# Tuning a nanobody against a Sneathia PTS EIIA type-4 domain-containing protein

Target sequence: MDKQFVVITHGKFAEGIKNSLEMLIGKQENLIAVSCYVDEKFNLEKTVKNIIEEYKDKKIVFCTDIFGGSVNNYLSSLVNDVDKFLVTGINLSLLIELVSDQENDNCNELLELSVMEARNQLKQCKKILLEESEEDF

Starting nanobody, numbered sequentially along the chain: QVQLVESGGGLVQAGGSLRLSCAASGSMGRIIAMGWYRQAPGKQRELVAAINRYGRANYADSVKGRFTISRDNAKNTVYLQMNSLKPGDTAVYYCNLLLRRSGEFKQYWGQGTQVTVSS

In silico complex, binder last:
Amino acid sequence: MDKQFVVITHGKFAEGIKNSLEMLIGKQENLIAVSCYVDEKFNLEKTVKNIIEEYKDKKIVFCTDIFGGSVNNYLSSLVNDVDKFLVTGINLSLLIELVSDQENDNCNELLELSVMEARNQLKQCKKILLEESEEDF
Amino acid sequence: QVQLVESGGGLVQAGGSLRLSCAASGSMGRIIAMGWYRQAPGKQRELVAAINRYGRANYADSVKGRFTISRDNAKNTVYLQMNSLKPGDTAVYYCNLLLRRSGEFKQYWGQGTQVTVSS
Repeated sequence: MDKQFVVITHGKFAEGIKNSLEMLIGKQENLIAVSCYVDEKFNLEKTVKNIIEEYKDKKIVFCTDIFGGSVNNYLSSLVNDVDKFLVTGINLSLLIELVSDQENDNCNELLELSVMEARNQLKQCKKILLEESEEDF
Repeated sequence: QVQLVESGGGLVQAGGSLRLSCAASGSMGRIIAMGWYRQAPGKQRELVAAINRYGRANYADSVKGRFTISRDNAKNTVYLQMNSLKPGDTAVYYCNLLLRRSGEFKQYWGQGTQVTVSS
């Protein structure tokens, strides 16, 4: 597979969202979850460096939780238009889009379209008003 | 509206084979995945195999190498070829369709088909 997806978040959110995705579309051999700051031994830079070396022959798509957070800021310094890509604000809809359409060889296009579709899923669910006819009769 | 019609279940001896099929009909959006789940008595429902609209398949570890998922795009039909069946594969098998339509996720389930593997 051409791409490696890395969900990397504060705490265990990455593990939870990976589990939820795989319940819907199956196990993804090219998807890993990284739980940052879960113990005092965690080192973000060492962790990311090891990931980059392990997957150096792939296009790496990093998915972070919070825009401007420490994880996102560090990774923002590493991205390029060649083999290291970054999205933030990961949610289940965004991860589904990224993984299900990964056959798109244009990573920038994949990320842009996936973010657009995911934003369409982020909605306030308003009360559905009943038709007046039932009450008027 | 989407309907899923399953077929191919039954009773088979251990080591035998079965082929499940699931035909989807109705107003389709963009298919994200079609697949098969199973649920044995007293256990949680688990994903067995899924296939995306590009034909990329994913399998549970317990069936990898024995089961093969495939699809016929013209018929919107997904197949599960189950070889080297074991008594542990005994379950109700459910077809599942996950699609995107008008910016919304839609998930549909079949009624289920029983697979029983005798020792």

All structures and binding outcomes here are predictions from modeled complexes, not measurements.

## 1. Position 59

With tyrosine 59 mutated to glutamine, the binder is predicted to perform far better than the starting design. Both versions of this CDR2 residue only graze target Lys27. Binder Asn58 gains a hydrogen bond to the target's Ile25 backbone, while binder Arg100 and Gly103 lose contacts with target Ser93 and Gln121. These shifts do not readily explain the gain. This variant becomes the parent, the design that further mutations build on.

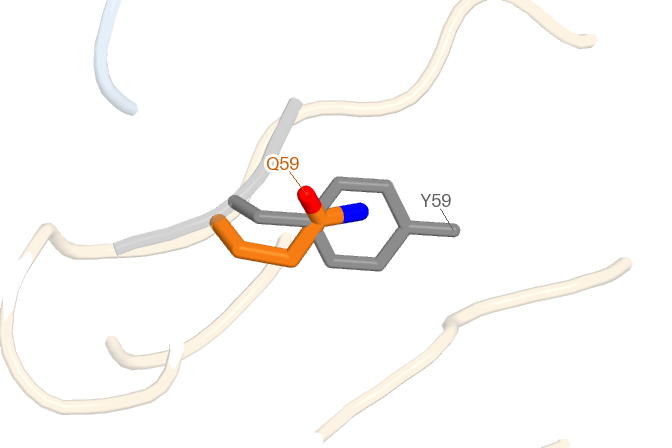
Tyrosine 59 to glutamine, with the old side chain gray and the new one orange; target residues, blue elsewhere, are too distant to be drawn. These views use one predicted model apiece and draw its polar contacts as dashes; only those that persist from model to model count as bonds in the text.

## 2. Position 54

Mutating tyrosine 54 to histidine would probably compromise binding. Either ring packs against target Glu103. Binder Leu47 loses its packing on target Ile25, though contacts form elsewhere with target Glu117, Gln121 and Glu135, so the cause is unclear. The parent stays.

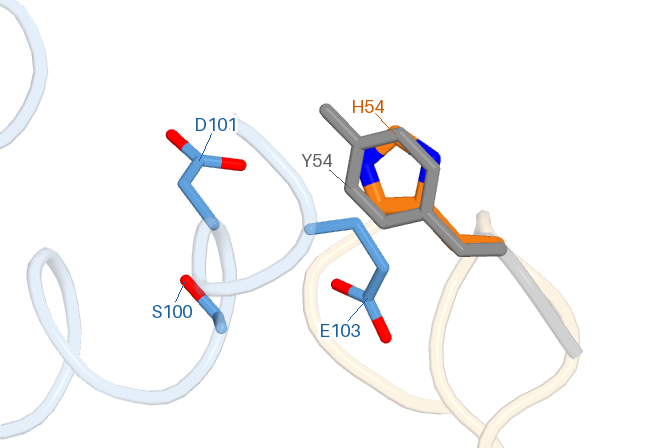
Tyrosine 54 to histidine, near target Ser100, Asp101 and Glu103.

## 3. Positions 54 and 58

According to the prediction, combining tyrosine 54 to histidine with asparagine 58 to isoleucine makes binding far worse. No reliable complex emerges. The parent's Asn58 hydrogen-bonds to the target backbone at Ile25 and Lys27, which isoleucine's hydrocarbon side chain cannot do. Since His54 alone costs less, Ile58 probably adds to the damage. Neither is kept.

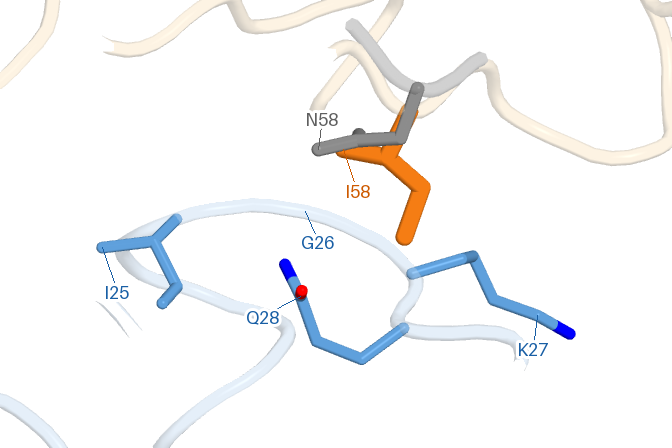
Asparagine 58 to isoleucine, overlaid on the parent's pose beside target Ile25, Gly26, Lys27 and Gln28.

## 4. Positions 30 and 50

The variant with arginine 30 to isoleucine and alanine 50 to phenylalanine is a far worse predicted binder than the parent. Its placement on the target is uncertain. Ile30 in CDR1 cannot keep arginine's salt bridge to target Asp101, and a phenyl ring may not fit where Ala50 just brushes target Ile25. Either could be responsible, and both are dropped.

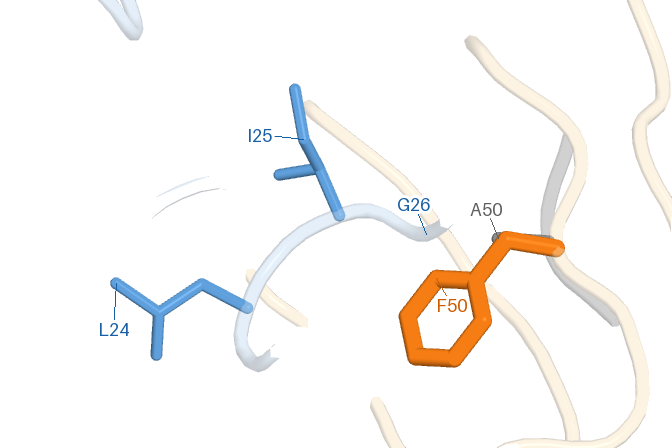
Alanine 50 to phenylalanine, near target Leu24, Ile25 and Gly26.

## 5. Positions 54 and 98

At first look, tyrosine 54 to histidine with leucine 98 to phenylalanine seems to help predicted binding. In CDR3, Leu98 hardly reaches target Leu24 and Ile25, whereas Phe98 packs against both and against Ile96. Binder Ile32 also settles onto target Ile96, and His54 still rests on target Glu103. Because His54 alone is unfavorable, the gain probably comes from the larger ring at 98 covering this hydrophobic patch. Both mutations enter the parent.

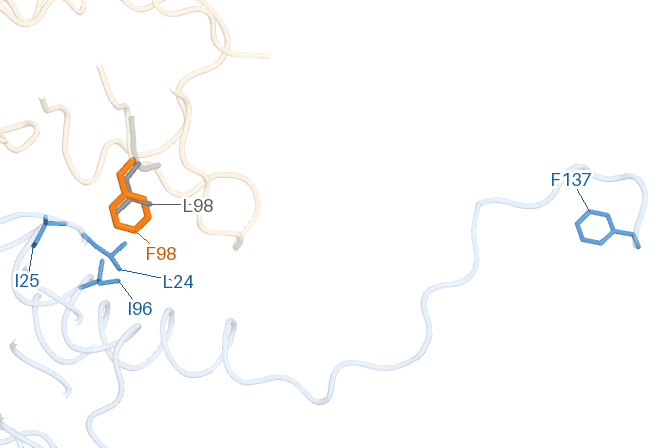
Leucine 98 to phenylalanine, among target Leu24, Ile25, Ile96 and Phe137.

## 6. Position 56

Against the target, the arginine 56 to proline form is expected to perform far worse than the parent. The model finds no convincing pose. Arg56 lies against target Gln102 and forms a salt bridge with Glu103. Proline offers neither the reach nor the charge, and may also distort CDR2. Arginine stays.

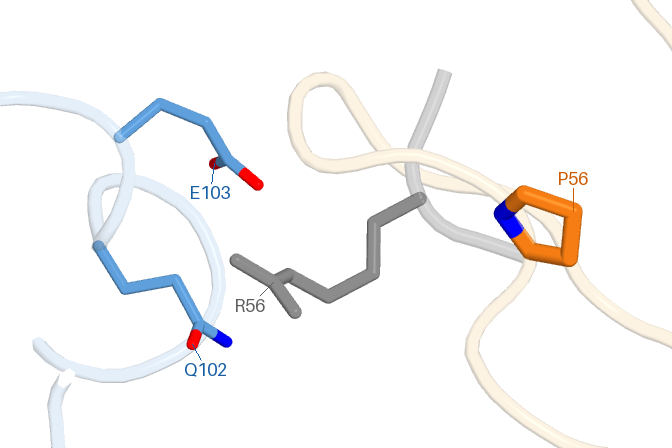
Arginine 56 to proline, overlaid on the parent's pose beside target Gln102 and Glu103.

## 7. Positions 58 and 103

Making both asparagine 58 to histidine and glycine 103 to glutamine would probably impair binding severely. His58 keeps the packing on target Gly26 and Lys27 and the hydrogen bond to the Lys27 backbone, but loses the bond to Ile25. Binder Ala33 also leaves target Ile25. Gln103 adds contacts with target Asn120 and Lys123, so the loosened hold on Ile25 is a plausible cause, though neither mutation is isolated. The parent is unchanged.

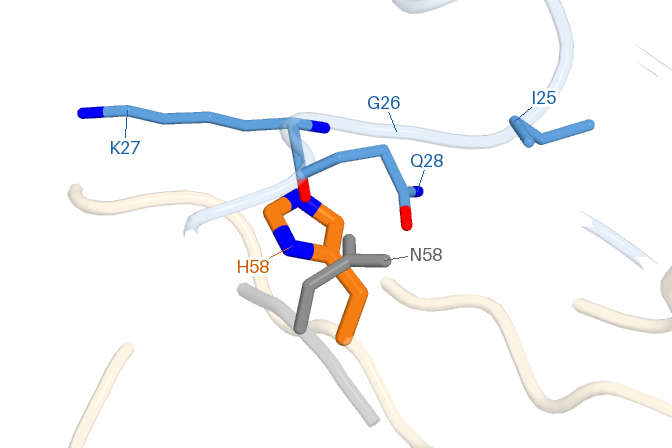
Asparagine 58 to histidine, beside target Ile25, Gly26, Lys27 and Gln28.

## 8. Position 32

The prediction has the isoleucine 32 to valine variant binding worse than the parent. Ile32 in CDR1 packs against target Ile96, while valine, one carbon shorter, only skims target Ile25, Ile96 and Ser100. The extra reach seems necessary for close hydrophobic contact, and isoleucine is retained.

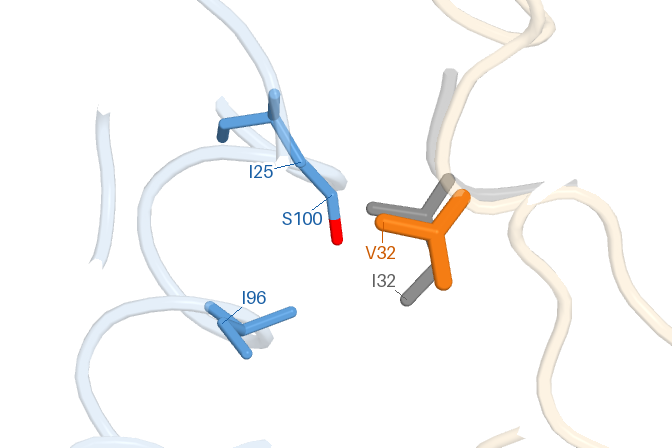
Isoleucine 32 to valine, near target Ile25, Ile96 and Ser100.

## 9. Positions 52 and 56

With asparagine 52 to glycine and arginine 56 to glycine, the variant is a worse binder in the model. Target Glu103 loses its hydrogen bond from Asn52 and its salt bridge from Arg56. The nanobody shifts, and Gly52 bonds backbone to backbone with target Ile25. Binder Arg53 trades its salt bridge to target Asp101 for contacts with Ser100, and binder Tyr37 lets go of the target's Met23 backbone. The new arrangement apparently falls short of replacing the old, and the parent stands.

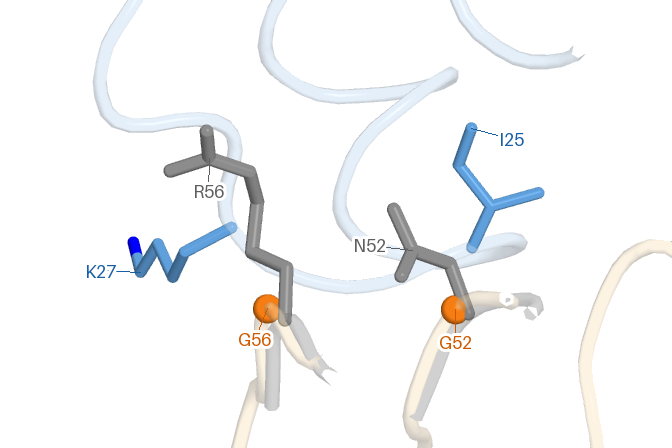
Arginine 56 to glycine and asparagine 52 to glycine, with the old binder overlaid on the new pose near target Ile25 and Lys27.

## 10. Position 53

A quick look at arginine 53 to tyrosine suggests a large loss of predicted binding. Arg53 forms a salt bridge with target Asp101, but the neutral tyrosine finds no lasting partner. Binder Asn52 and Arg56 also lose contacts with target Glu103 and Gln102, respectively, hinting that the bridge steadies much of CDR2. Arginine remains.

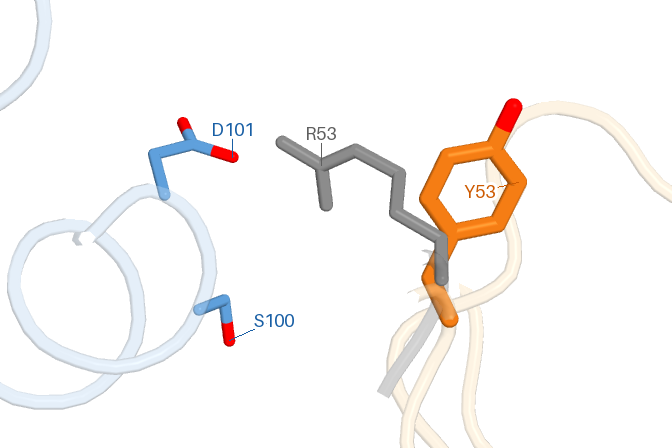
Arginine 53 to tyrosine, near target Ser100 and Asp101.

## 11. Position 105

The phenylalanine 105 to tyrosine form is predicted to outperform the parent. This CDR3 ring still packs against target Ser93, Ile96 and Gln121, and now hydrogen-bonds to Glu97. The added hydroxyl likely explains the gain, supplying a polar contact while preserving the fit. This variant is the new parent.

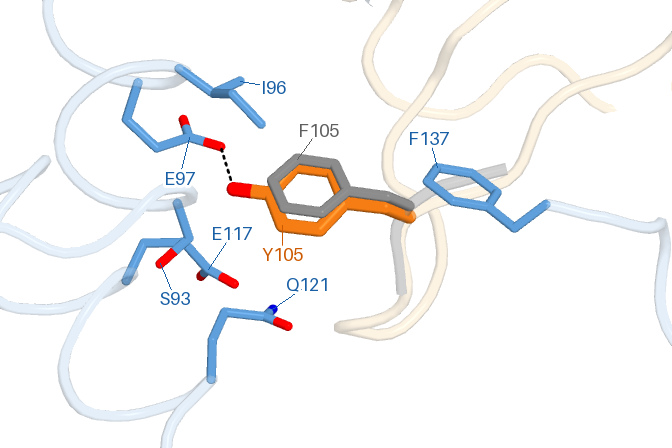
Phenylalanine 105 to tyrosine, among target Ser93, Ile96, Glu97, Glu117, Gln121 and Phe137.

## 12. Positions 53 and 58

If arginine 53 to tyrosine and asparagine 58 to leucine were combined, binding would probably suffer greatly. The complex cannot be modeled with confidence. The new side chains can supply neither the salt bridge to target Asp101 nor the hydrogen bond to the target's Ile25 backbone. Tyr53 is already costly alone, so Leu58's share is unclear from this variant. Neither is adopted.

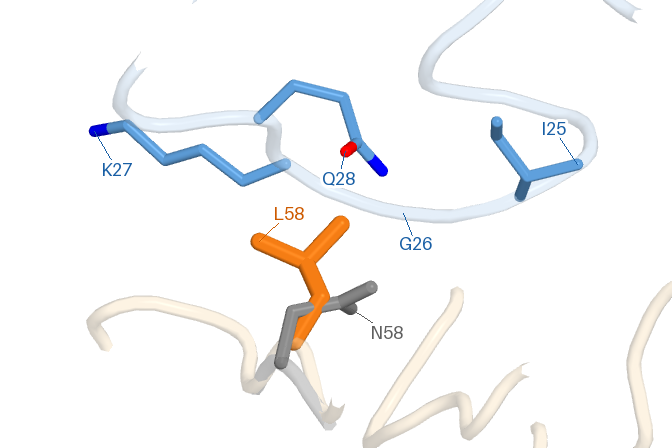
Asparagine 58 to leucine, overlaid on the parent's pose beside target Ile25, Gly26, Lys27 and Gln28.

## 13. Position 58

According to the prediction, asparagine 58 to leucine alone binds far worse than the parent. Leucine makes only glancing contact with target Ile25, Lys27 and Gln28, and binder Leu47 slips off target Ile25. Although similar in size, leucine lacks asparagine's amide, which suggests that this exposed target backbone needs a well-placed polar partner. Asn58 stays.

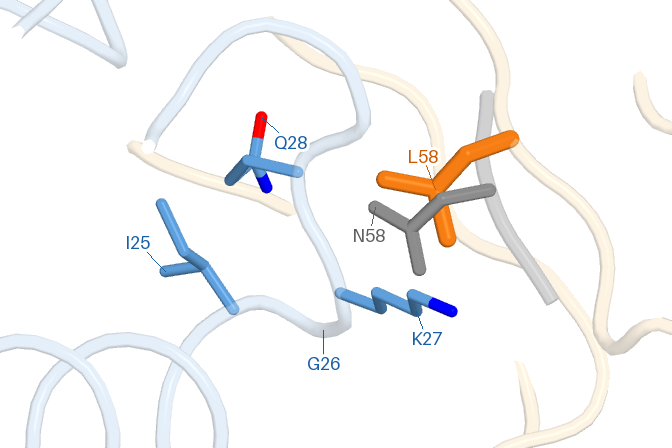
Asparagine 58 to leucine, beside target Ile25, Gly26, Lys27 and Gln28.

## 14. Position 105

The tyrosine 105 to proline variant is a far worse predicted binder than the parent. It yields no dependable pose. Proline has neither tyrosine's broad face for target Ser93, Ile96 and Gln121 nor its hydroxyl for Glu97, and may bend CDR3. It is discarded.

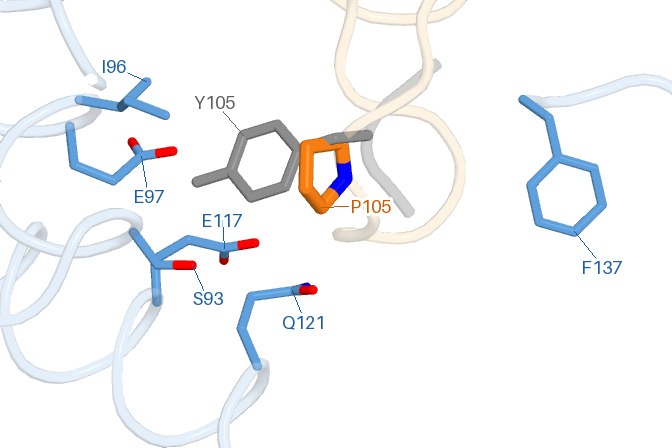
Tyrosine 105 to proline, among target Ser93, Ile96, Glu97, Glu117, Gln121 and Phe137.

## 15. Position 105

On a quick pass, tyrosine 105 to asparagine seems to hurt predicted binding badly. Asparagine hydrogen-bonds to target Gln121 but gives up the ring's packing and the bond to Glu97. Binder Ile32 also loses its hold on target Ile96. A small polar group evidently cannot stand in for the ring, so the parent is kept.

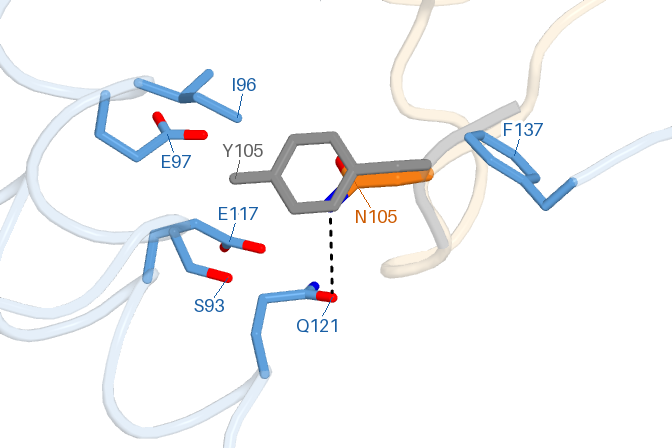
Tyrosine 105 to asparagine, among target Ser93, Ile96, Glu97, Glu117, Gln121 and Phe137.

## 16. Position 105

Against the target, the tyrosine 105 to arginine form performs far worse than the parent in the model. No trustworthy placement is found. A positive charge might seem suited to target Glu97, but a flexible, charged chain probably replaces the ring poorly against hydrophobic Ile96. Tyrosine remains.

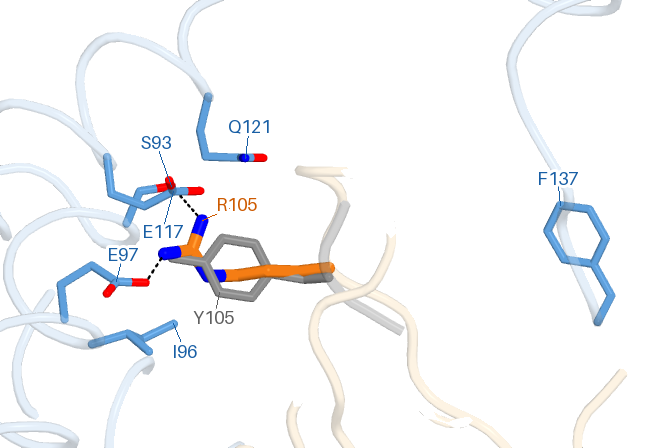
Tyrosine 105 to arginine, among target Ser93, Ile96, Glu97, Glu117, Gln121 and Phe137.

## 17. Position 105

Mutating tyrosine 105 to tryptophan would probably weaken binding sharply. Tryptophan keeps the packing on target Ser93, Ile96 and Gln121, reaches Phe137, and hydrogen-bonds to Gln121 instead of Glu97. Phenylalanine also lacks the Glu97 bond, so the bulkier ring may fit less well, but the contacts do not explain so large a drop. The mutation is not kept.

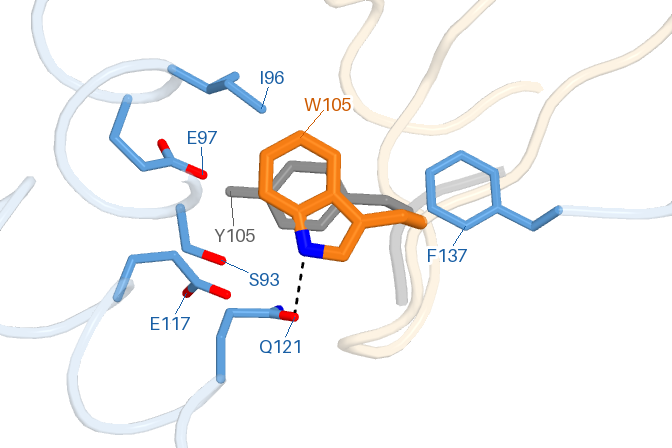
Tyrosine 105 to tryptophan, among target Ser93, Ile96, Glu97, Glu117, Gln121 and Phe137.

## 18. Positions 100 and 103

The variant with arginine 100 to glutamate and glycine 103 to aspartate is predicted to bind worse than the parent. Arg100's salt bridges to target Glu97 and Glu117 disappear, as does binder Arg30's to target Asp101. Asp103 gains a salt bridge with target Lys123 and a hydrogen bond to Asn120, but both new carboxylates sit near target Glu117. Lost bridges and charge repulsion probably outweigh the gains, and both mutations are dropped.

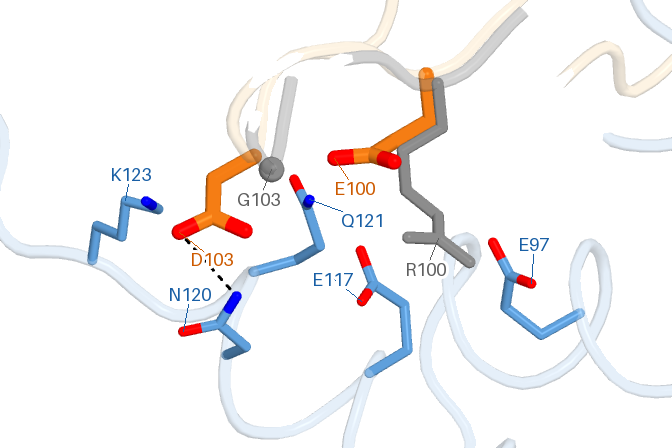
Glycine 103 to aspartate and arginine 100 to glutamate, near target Glu97, Glu117, Asn120, Gln121 and Lys123.

## The resulting design

Variant 11 is the best overall, with a confidently modeled interface and far better predicted binding than the start. It carries tyrosine 54 to histidine, tyrosine 59 to glutamine, leucine 98 to phenylalanine and phenylalanine 105 to tyrosine.

Final sequence: QVQLVESGGGLVQAGGSLRLSCAASGSMGRIIAMGWYRQAPGKQRELVAAINRHGRANQADSVKGRFTISRDNAKNTVYLQMNSLKPGDTAVYYCNLFLRRSGEYKQYWGQGTQVTVSS

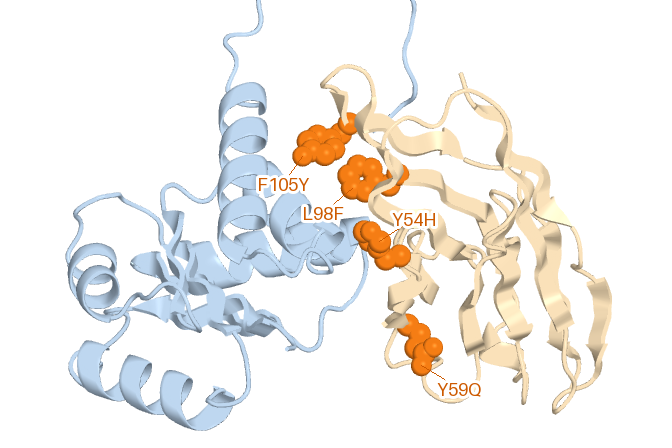
The final complex, with the target pale blue, the binder pale orange and the mutated side chains as orange spheres.

## What this target wants

The predictions favor close hydrophobic packing on target Leu24, Ile25 and Ile96, supplied by binder Phe98, Ile32 and Tyr105. At 105, tyrosine does best, pairing a ring of suitable size with a hydroxyl for target Glu97.

Around that patch, they favor positive charge: binder Arg30 and Arg53 facing target Asp101, Arg56 facing Glu103, and Arg100 facing Glu97 and Glu117. The target's loop backbone suits a compact amide at binder position 58, bonded to Ile25. Glutamine is preferred to tyrosine at binder position 59, for reasons the contacts leave open.

The models argue against removing those arginines, placing acids near target Glu117, shortening binder Ile32, making position 58 hydrophobic, or putting proline at 56 or 105. Extra contacts alone are a poor guide, since several variants gain them and still lose predicted binding.